# Side-chain swaps in a nanobody against a phage protein

The target is a phage protein from Hyphomicrobiales: MSAFNYARSQATALRLLTKFGRSVTLKRSVPGNGPPHNPGEPTWISYSATAAVLPASKGTIEAFDNRLEGGSLIEERLRYVLMAPQMARSSGVGPDTIEPRSGDVLEFDGVAWTVLGCTSLNPAGTPVLYPMGVRRA

The starting nanobody, numbered sequentially along its chain: QVQLVEYGGGSVQAGGYLRLSCVASGSTDTIHYMGWYRQAPGKERELVASIDVVGDAKYADSVKGRFTISRDNAKNTVYLQMNSLKPEDTAVYYCAALPLGTRRWSYWGQGTQVTVSS

The predicted pose of the binder on its target:
């Protein structure tokens, strides 16, 4: 079953979230308020959400980002994440919800993971899940 | 279609406690969040607490530390334990459900009255 098939059914997606889901924090950096050449320290917007976290292969992750500095991907530091689109902003100033993108940070189980990308194909409405590849340094 | 039925409302003295329950039936395998709203006379309905399928809960500031929401996925039931009740908690309490992939609380119960007298 492909990752796309998970996003096509609410009941199937909910079963995955129930069995493998956990609370996650999605974080996005916002540039500091200083002038362009010295903006200061970035601030963060944080969102609490629910996501299923699954093992990932290098091939699965290459659809999100295959340009890694200094070496090959290590599968033990990769995850495939299916995040429910409902979220709540828990800190920072920003929109009520965001769509995950490359460079965002996903935190779960006390560990921070870099979002490599998010492939959401739902031209007619809100996606059932946000699929993401994530890595840890 | 999802139907929600609330139980456990009633009258209690200030400082007391009540436990509400809400049983969901129908297409419950599509429901991501369940929650409790309340509406006092002349006021707008407000979110009291919500909980998702993995047990992550959120609370309105006015009830934090006093109310606890919990969920039994096998029974399709959500609970609201209400401790240290105040007259300001007097309201009709509504169960609500939010399907995965939607932005609106699509299903609502008929409500149960909670009255806290001083």
């Amino acid at each position: 079953m492909s990752a796309f098939n998970y996003a096509r059914s609410q009941a199937t997606a909910l079963r995955l979230l129930t069995k493998f889901g956990r609370s996650v924090t999605l974080k996005r950096s916002v540039p500091g308020n200083g002038p362009p050449h010295n903006p200061g320290e970035p601030t963060w917007i944080s969102y609490s959400a629910t996501a299923a976290v699954l093992p990932a292969s290098k091939g699965t992750i290459e659809a999100f980002d295959n340009r890694l500095e200094g070496g090959s991907l290590i599968e033990e530091r990769l995850r495939y994440v299916l995040m429910a689109p409902q979220m709540a902003r828990s800190s920072g100033v920003g929109p009520d919800t965001i769509e995950p993108r490359s460079g965002d940070v996903l935190e779960f189980d006390g560990v921070a993971w870099t979002v490599l990308g998010c492939t959401s194909l739902n031209p007619a409405g809100t996606p059932v899940l946000y699929p993401m590849g994530v890595r840890r340094a | 279609q999802v139907q929600l039925v609330e139980y456990g409302g009633g009258s209690v003295q200030a400082g007391g406690y009540l436990r509400l329950s809400c049983v969901a039936s129908g297409s419950t395998d599509t429901i991501h969040y369940m929650g409790w709203y309340r509406q006092a006379p002349g006021k707008e309905r407000e979110l009291v607490a919500s909980i998702d399928v993995v047990g992550d809960a959120k609370y309105a500031d006015s009830v934090k530390g006093r109310f606890t929401i919990s969920r039994d996925n096998a029974k399709n039931t959500v609970y609201l334990q209400m401790n240290s009740l105040k007259p300001e908690d007097t309201a009709v309490y509504y169960c609500a459900a939010l399907p995965l992939g939607t932005r609106r609380w699509s299903y609502w119960g008929q409500g149960t009255q909670v009255t806290v007298s001083s």

All structures and binding effects here are predicted by computation, not measured in a laboratory.

## Design 1: T30S

Q: Is T30S, in CDR1, worth synthesizing if we want tighter binding?

A: No, it is predicted to bind far worse, so the starting nanobody remains the parent sequence. Thr30 rests against the target's Gln10. Serine lacks only a methyl group, yet no reliable binding arrangement emerges, leaving the large effect unexplained.

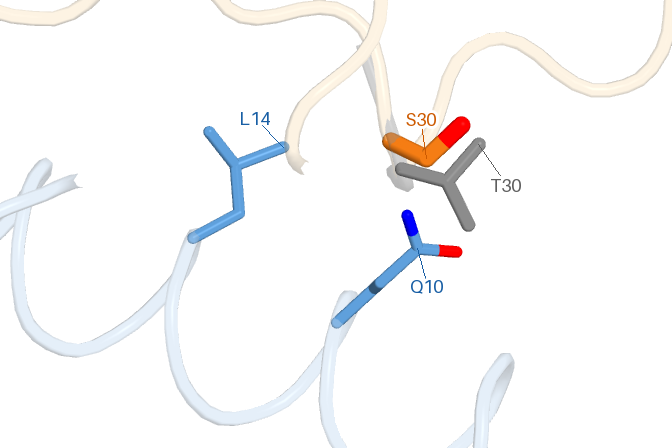
T30S, with the old side chain gray, the new one orange, and target residues Gln10 and Leu14 blue. In every panel, a dashed line is a polar contact in that particular model; a bond that most other predictions lack is treated as absent in the text.

## Design 2: Y33D

Q: Would Y33D, in CDR1, hurt the binder's grip?

A: Yes, the predicted grip weakens greatly. Tyr33 lies against the target's Gln86, whereas the variant cannot be placed with confidence. A short, charged aspartate probably cannot replace the broad aromatic surface.

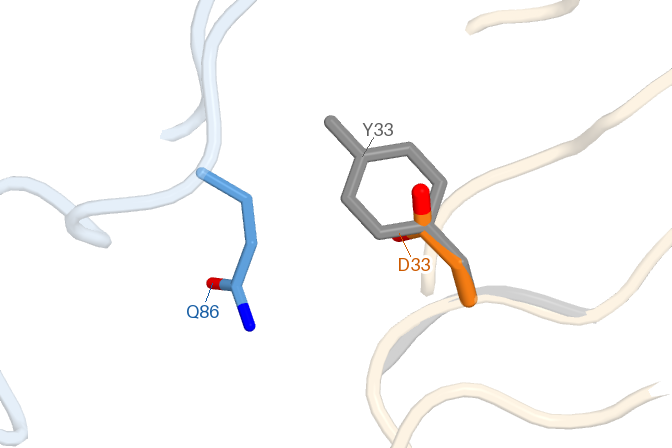
Y33D laid onto the parent's pose, with target Gln86.

## Design 3: D52E

Q: Does D52E, in CDR2, bind more tightly than the parent sequence?

A: No, far less tightly in the prediction. Asp52 hydrogen-bonds to the target's Thr50. Glutamate keeps the charge, but the binding mode becomes uncertain, perhaps because the longer side chain fits poorly.

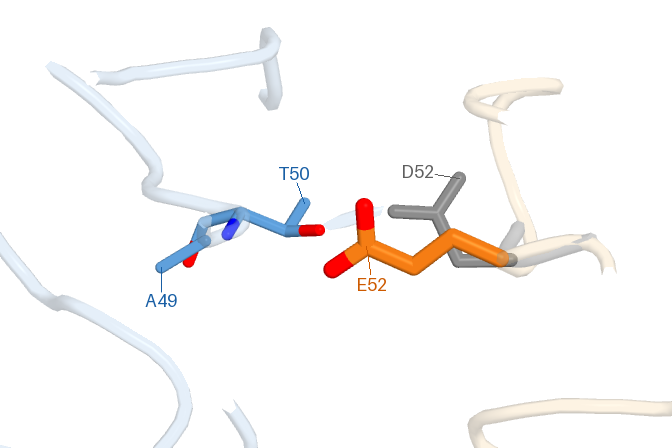
D52E laid onto the parent's pose, with target Ala49 and Thr50.

## Design 4: L100S

Q: Is L100S, in CDR3, affinity-enhancing, affinity-reducing or affinity-neutral?

A: Strongly affinity-reducing, as computed. Leu100 sits against the target's Ala13, Leu14, Leu17 and Val128, while its backbone hydrogen-bonds to target Gln10. Small, polar serine presumably cannot cover this hydrophobic patch, and no convincing complex results.

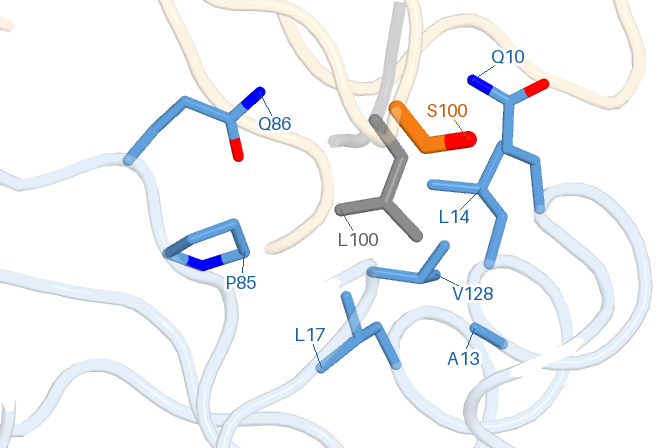
L100S laid onto the parent's pose, with target residues including Ala13, Leu14, Leu17 and Val128.

## Design 5: V54N

Q: Is V54N, in CDR2, worth making for tighter binding?

A: No, it is expected to bind much worse. Val54 touches the target's Gly21 and Thr50; with asparagine, the binder's placement is unresolved. A polar amide may be costly to bury where valine fits.

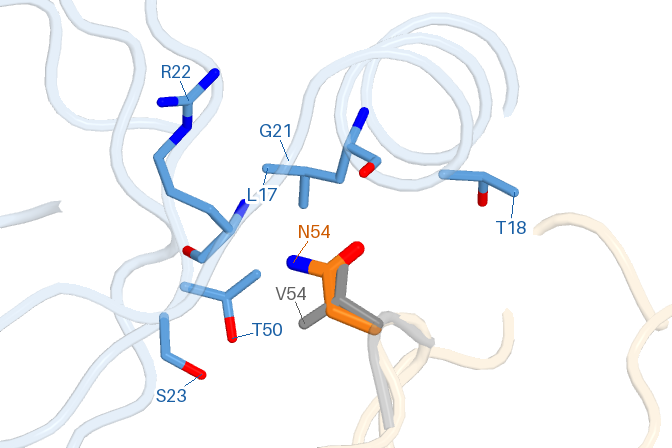
V54N laid onto the parent's pose, with target residues including Gly21 and Thr50.

## Design 6: T102A

Q: Would T102A, in CDR3, loosen the binder's hold?

A: No, the predicted hold improves, and this becomes the parent sequence. Both residues hydrogen-bond to the target's Gln86 through the backbone, so that bond needs no threonine hydroxyl. The binder's Gly101 gains a backbone bond to Gln86 while His32 loses its bond there, and Leu100 reaches target Ala84. The smaller side chain may let the loop settle closer.

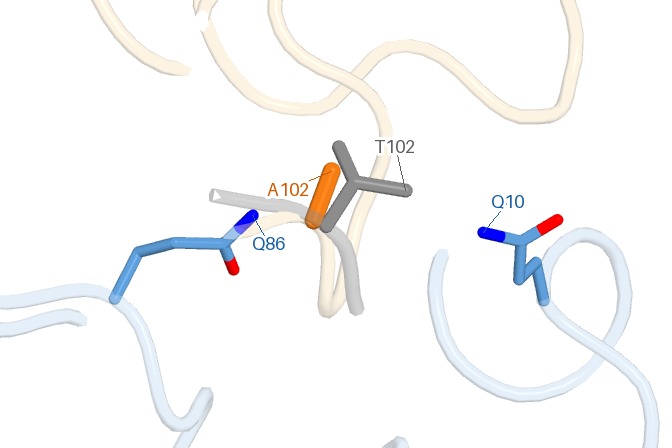
T102A, with target Gln10 and Gln86.

## Design 7: T30S

Q: With Ala102 in place, does T30S make the nanobody bind more tightly?

A: No, it is modelled to bind less tightly. Serine touches the target's Gln10 just as threonine does, so no lost partner explains the drop. Since the swap loses in both backgrounds, threonine's methyl group may help with packing or loop shape.

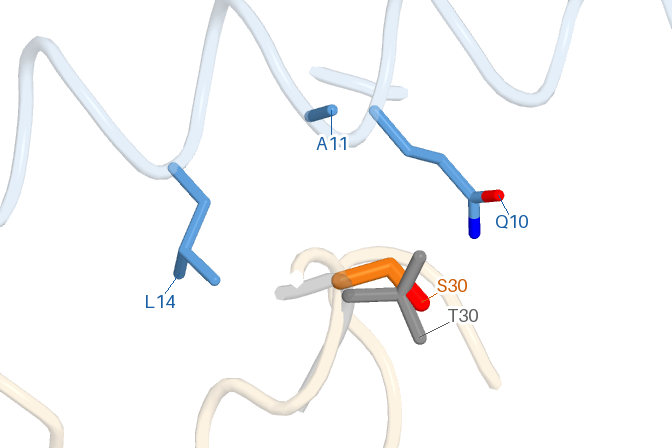
T30S, with target Gln10, Ala11 and Leu14.

## Design 8: L98Y

Q: Does L98Y, in CDR3, enhance affinity, reduce it or leave it alone?

A: It sharply reduces predicted affinity. Leu98 leans on the target's Gln86, but the tyrosine variant finds no dependable position. Its rigid ring may be too bulky here.

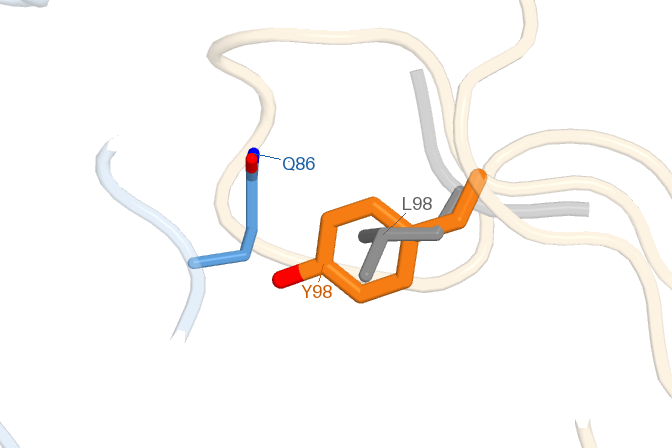
L98Y, with target Gln86.

## Design 9: A102G

Q: Should we synthesize A102G if tighter binding is the goal?

A: No, it is predicted to bind worse. Glycine keeps alanine's backbone hydrogen bond to the target's Gln86, so the contacts offer no explanation. Glycine may make CDR3 too flexible, with alanine balancing small size and restraint.

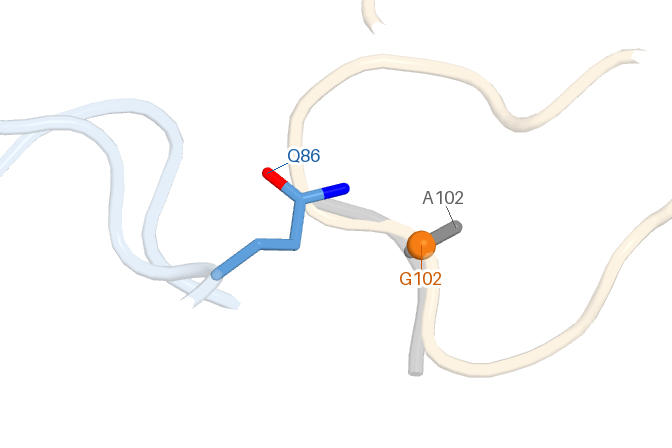
A102G, with target Gln86.

## Design 10: L100V

Q: Would L100V hurt the grip on the target?

A: Yes, computed binding weakens. Valine keeps the backbone bond to the target's Gln10 and still touches Ala13, Leu14 and Val128, but loses Leu17 and Ala84. It is hydrophobic, yet apparently too short. Elsewhere, the binder's Gly101 loses its bond to target Gln86, His32 shifts from target Leu14 to Leu17, and Thr30 picks up target Ala11.

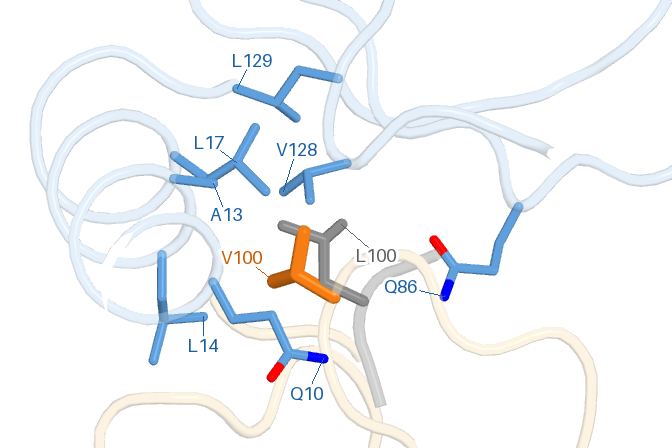
L100V, with target residues including Ala13, Leu14, Leu17 and Val128.

## Design 11: L100T

Q: Does L100T bind more tightly than the parent sequence?

A: No, much less tightly, by prediction. Leucine's fit against the target's hydrophobic patch gives way to an uncertain complex. Threonine resembles valine in shape but carries a hydroxyl, suggesting that polarity adds a penalty beyond lost reach.

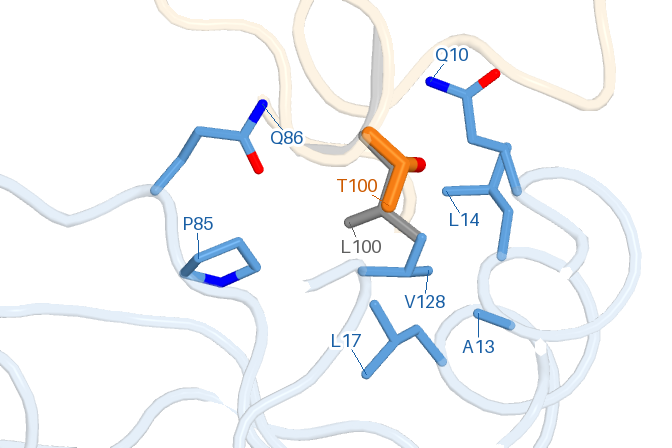
L100T laid onto the parent's pose, with target residues including Ala13, Leu14, Leu17 and Val128.

## Design 12: L98S

Q: How would you categorise L98S: affinity-enhancing, affinity-reducing or affinity-neutral?

A: Strongly affinity-reducing in the model. Serine probably offers too little surface to replace Leu98 against the target's Gln86, and the variant cannot be positioned reliably. With tyrosine also losing, a medium-sized aliphatic side chain seems to suit this spot.

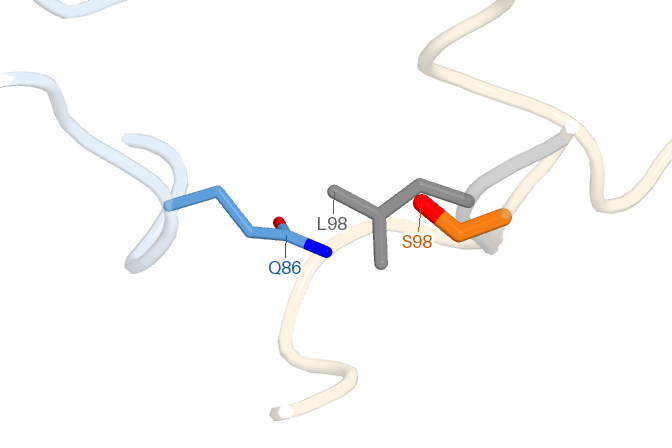
L98S laid onto the parent's pose, with target Gln86.

## Design 13: D29W

Q: Is D29W, in CDR1, worth synthesizing for a tighter complex?

A: No, predicted binding is far worse. Asp29 sits against the target's Ala11, whereas tryptophan only grazes Ala11 and Leu14. The large ring seems to find nowhere to bury itself, though this hardly explains so steep a decline.

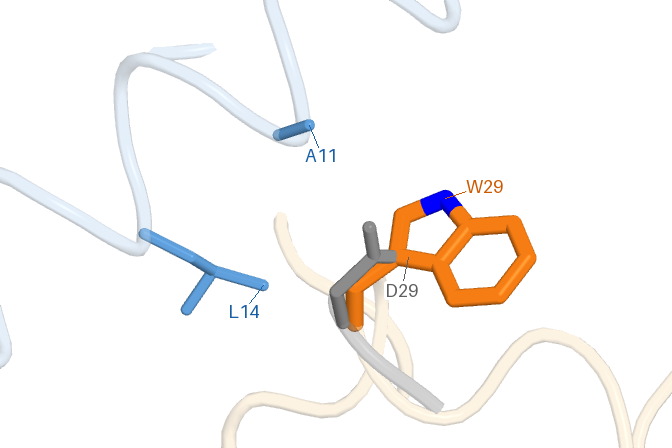
D29W, with target Ala11 and Leu14.

## Design 14: D52P

Q: Would D52P weaken the binder's grip?

A: No, the modelled grip improves, and D52P joins T102A in the parent sequence. Proline gives up aspartate's hydrogen bond to the target's Thr50 and only brushes that residue. However, the binder's Val54 trades packing against Thr50 for a backbone hydrogen bond to it and gains contact with target Thr18. The binder's His32 also regains its bond to target Gln86. Proline may hold CDR2 in a useful shape, which long, flexible glutamate would not.

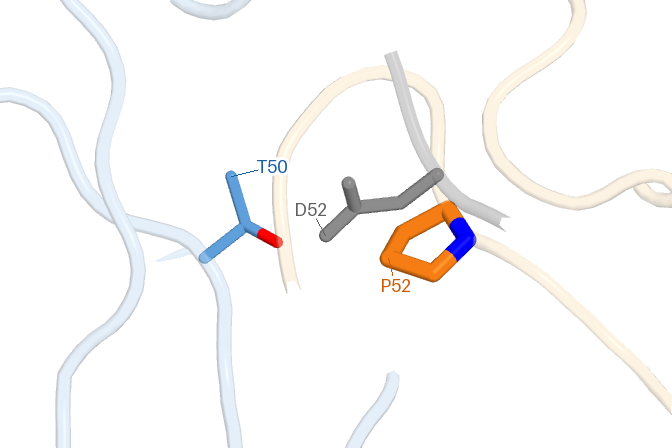
D52P, with target Thr50.

## Design 15: H32F

Q: Does H32F, in CDR1, bind more tightly than the parent sequence?

A: Yes, far more tightly in the prediction, and the swap is carried forward. His32 touches the target's Leu14 and hydrogen-bonds to Gln86. Phenylalanine forfeits that bond but nestles among target Leu14, Thr50, Ala84 and Gln86, suggesting that nonpolar filling is worth more here.

Elsewhere, the binder's Tyr33 meets target Pro95, its framework Leu47 meets target Val93, and its Ser50 hydrogen-bonds to that valine's backbone. Val54 loses contact with target Gly21, as does Leu100 with target Ala84.

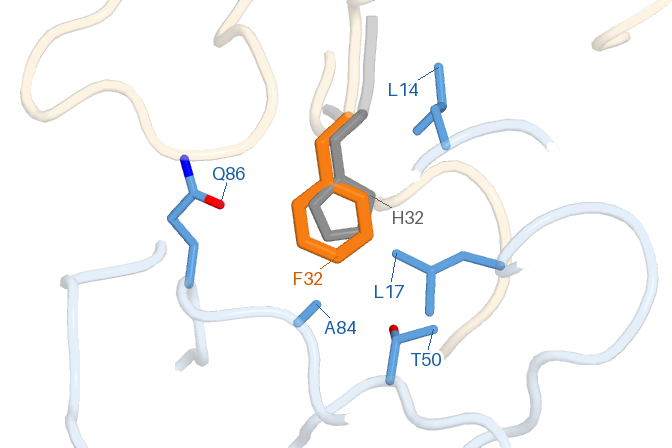
H32F, with target Leu14, Leu17, Thr50, Ala84 and Gln86.

## Design 16: V53L

Q: Is V53L, in CDR2, affinity-enhancing, affinity-reducing or affinity-neutral?

A: About affinity-neutral, as computed, so the parent sequence keeps valine. Val53 touches the target's Leu14 and Thr18, while leucine retains only Leu14. The binder's Thr30 gains target Ala7, Val54 exchanges target Thr18 for Thr50, and Leu100 trades packing against target Ala13 and Leu17 for Gln10. These gains and losses appear to cancel.

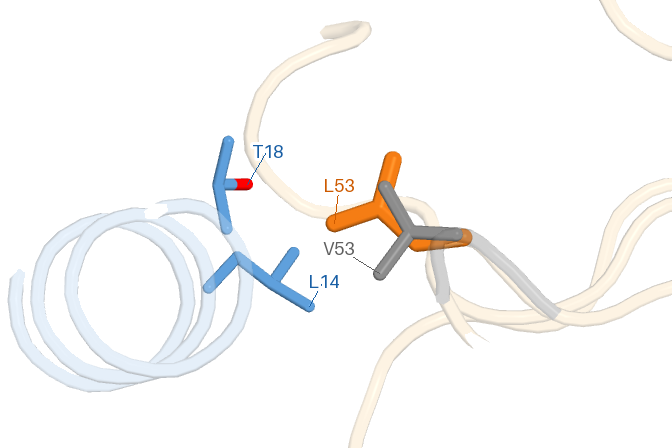
V53L, with target Leu14 and Thr18.

## The design with H32F, D52P and T102A

The best design overall has a confidently modelled interface and is predicted to bind far better than the starting nanobody.

Its sequence: QVQLVEYGGGSVQAGGYLRLSCVASGSTDTIFYMGWYRQAPGKERELVASIPVVGDAKYADSVKGRFTISRDNAKNTVYLQMNSLKPEDTAVYYCAALPLGARRWSYWGQGTQVTVSS

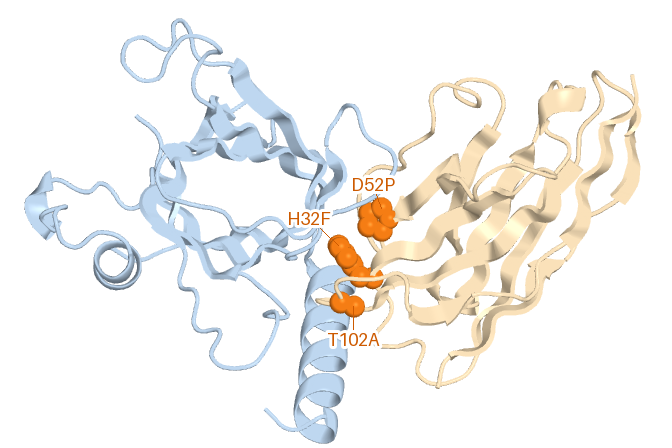
The whole final complex, with the target pale blue, the binder pale orange, and the side chains from H32F, D52P and T102A as orange spheres.

## What this target wants from a binder

The predictions favor nonpolar coverage of the target helix around Leu14. Binder position 100 does best with leucine, which spans target Ala13, Leu14, Leu17 and Val128. Position 32 prefers phenylalanine to histidine, bridging from that helix to target Thr50, Ala84 and Gln86. Position 53 accepts valine or leucine.

They also favor a CDR3 that presents its backbone to the target's Gln86, with hydrogen bonds from Pro99, Gly101 and Ala102, and Leu98 packed alongside. Alanine suits position 102 better than threonine or glycine. In the other binder loops, they favor proline at 52 and keeping Asp29, Thr30, Tyr33 and Val54.

The predictions argue against shorter or polar side chains at binder position 100, serine or tyrosine at 98, tryptophan at 29, serine at 30, aspartate at 33, glutamate at 52 and asparagine at 54. On this surface, a side-chain hydrogen bond can be worth giving up when packing or backbone bonding improves in return.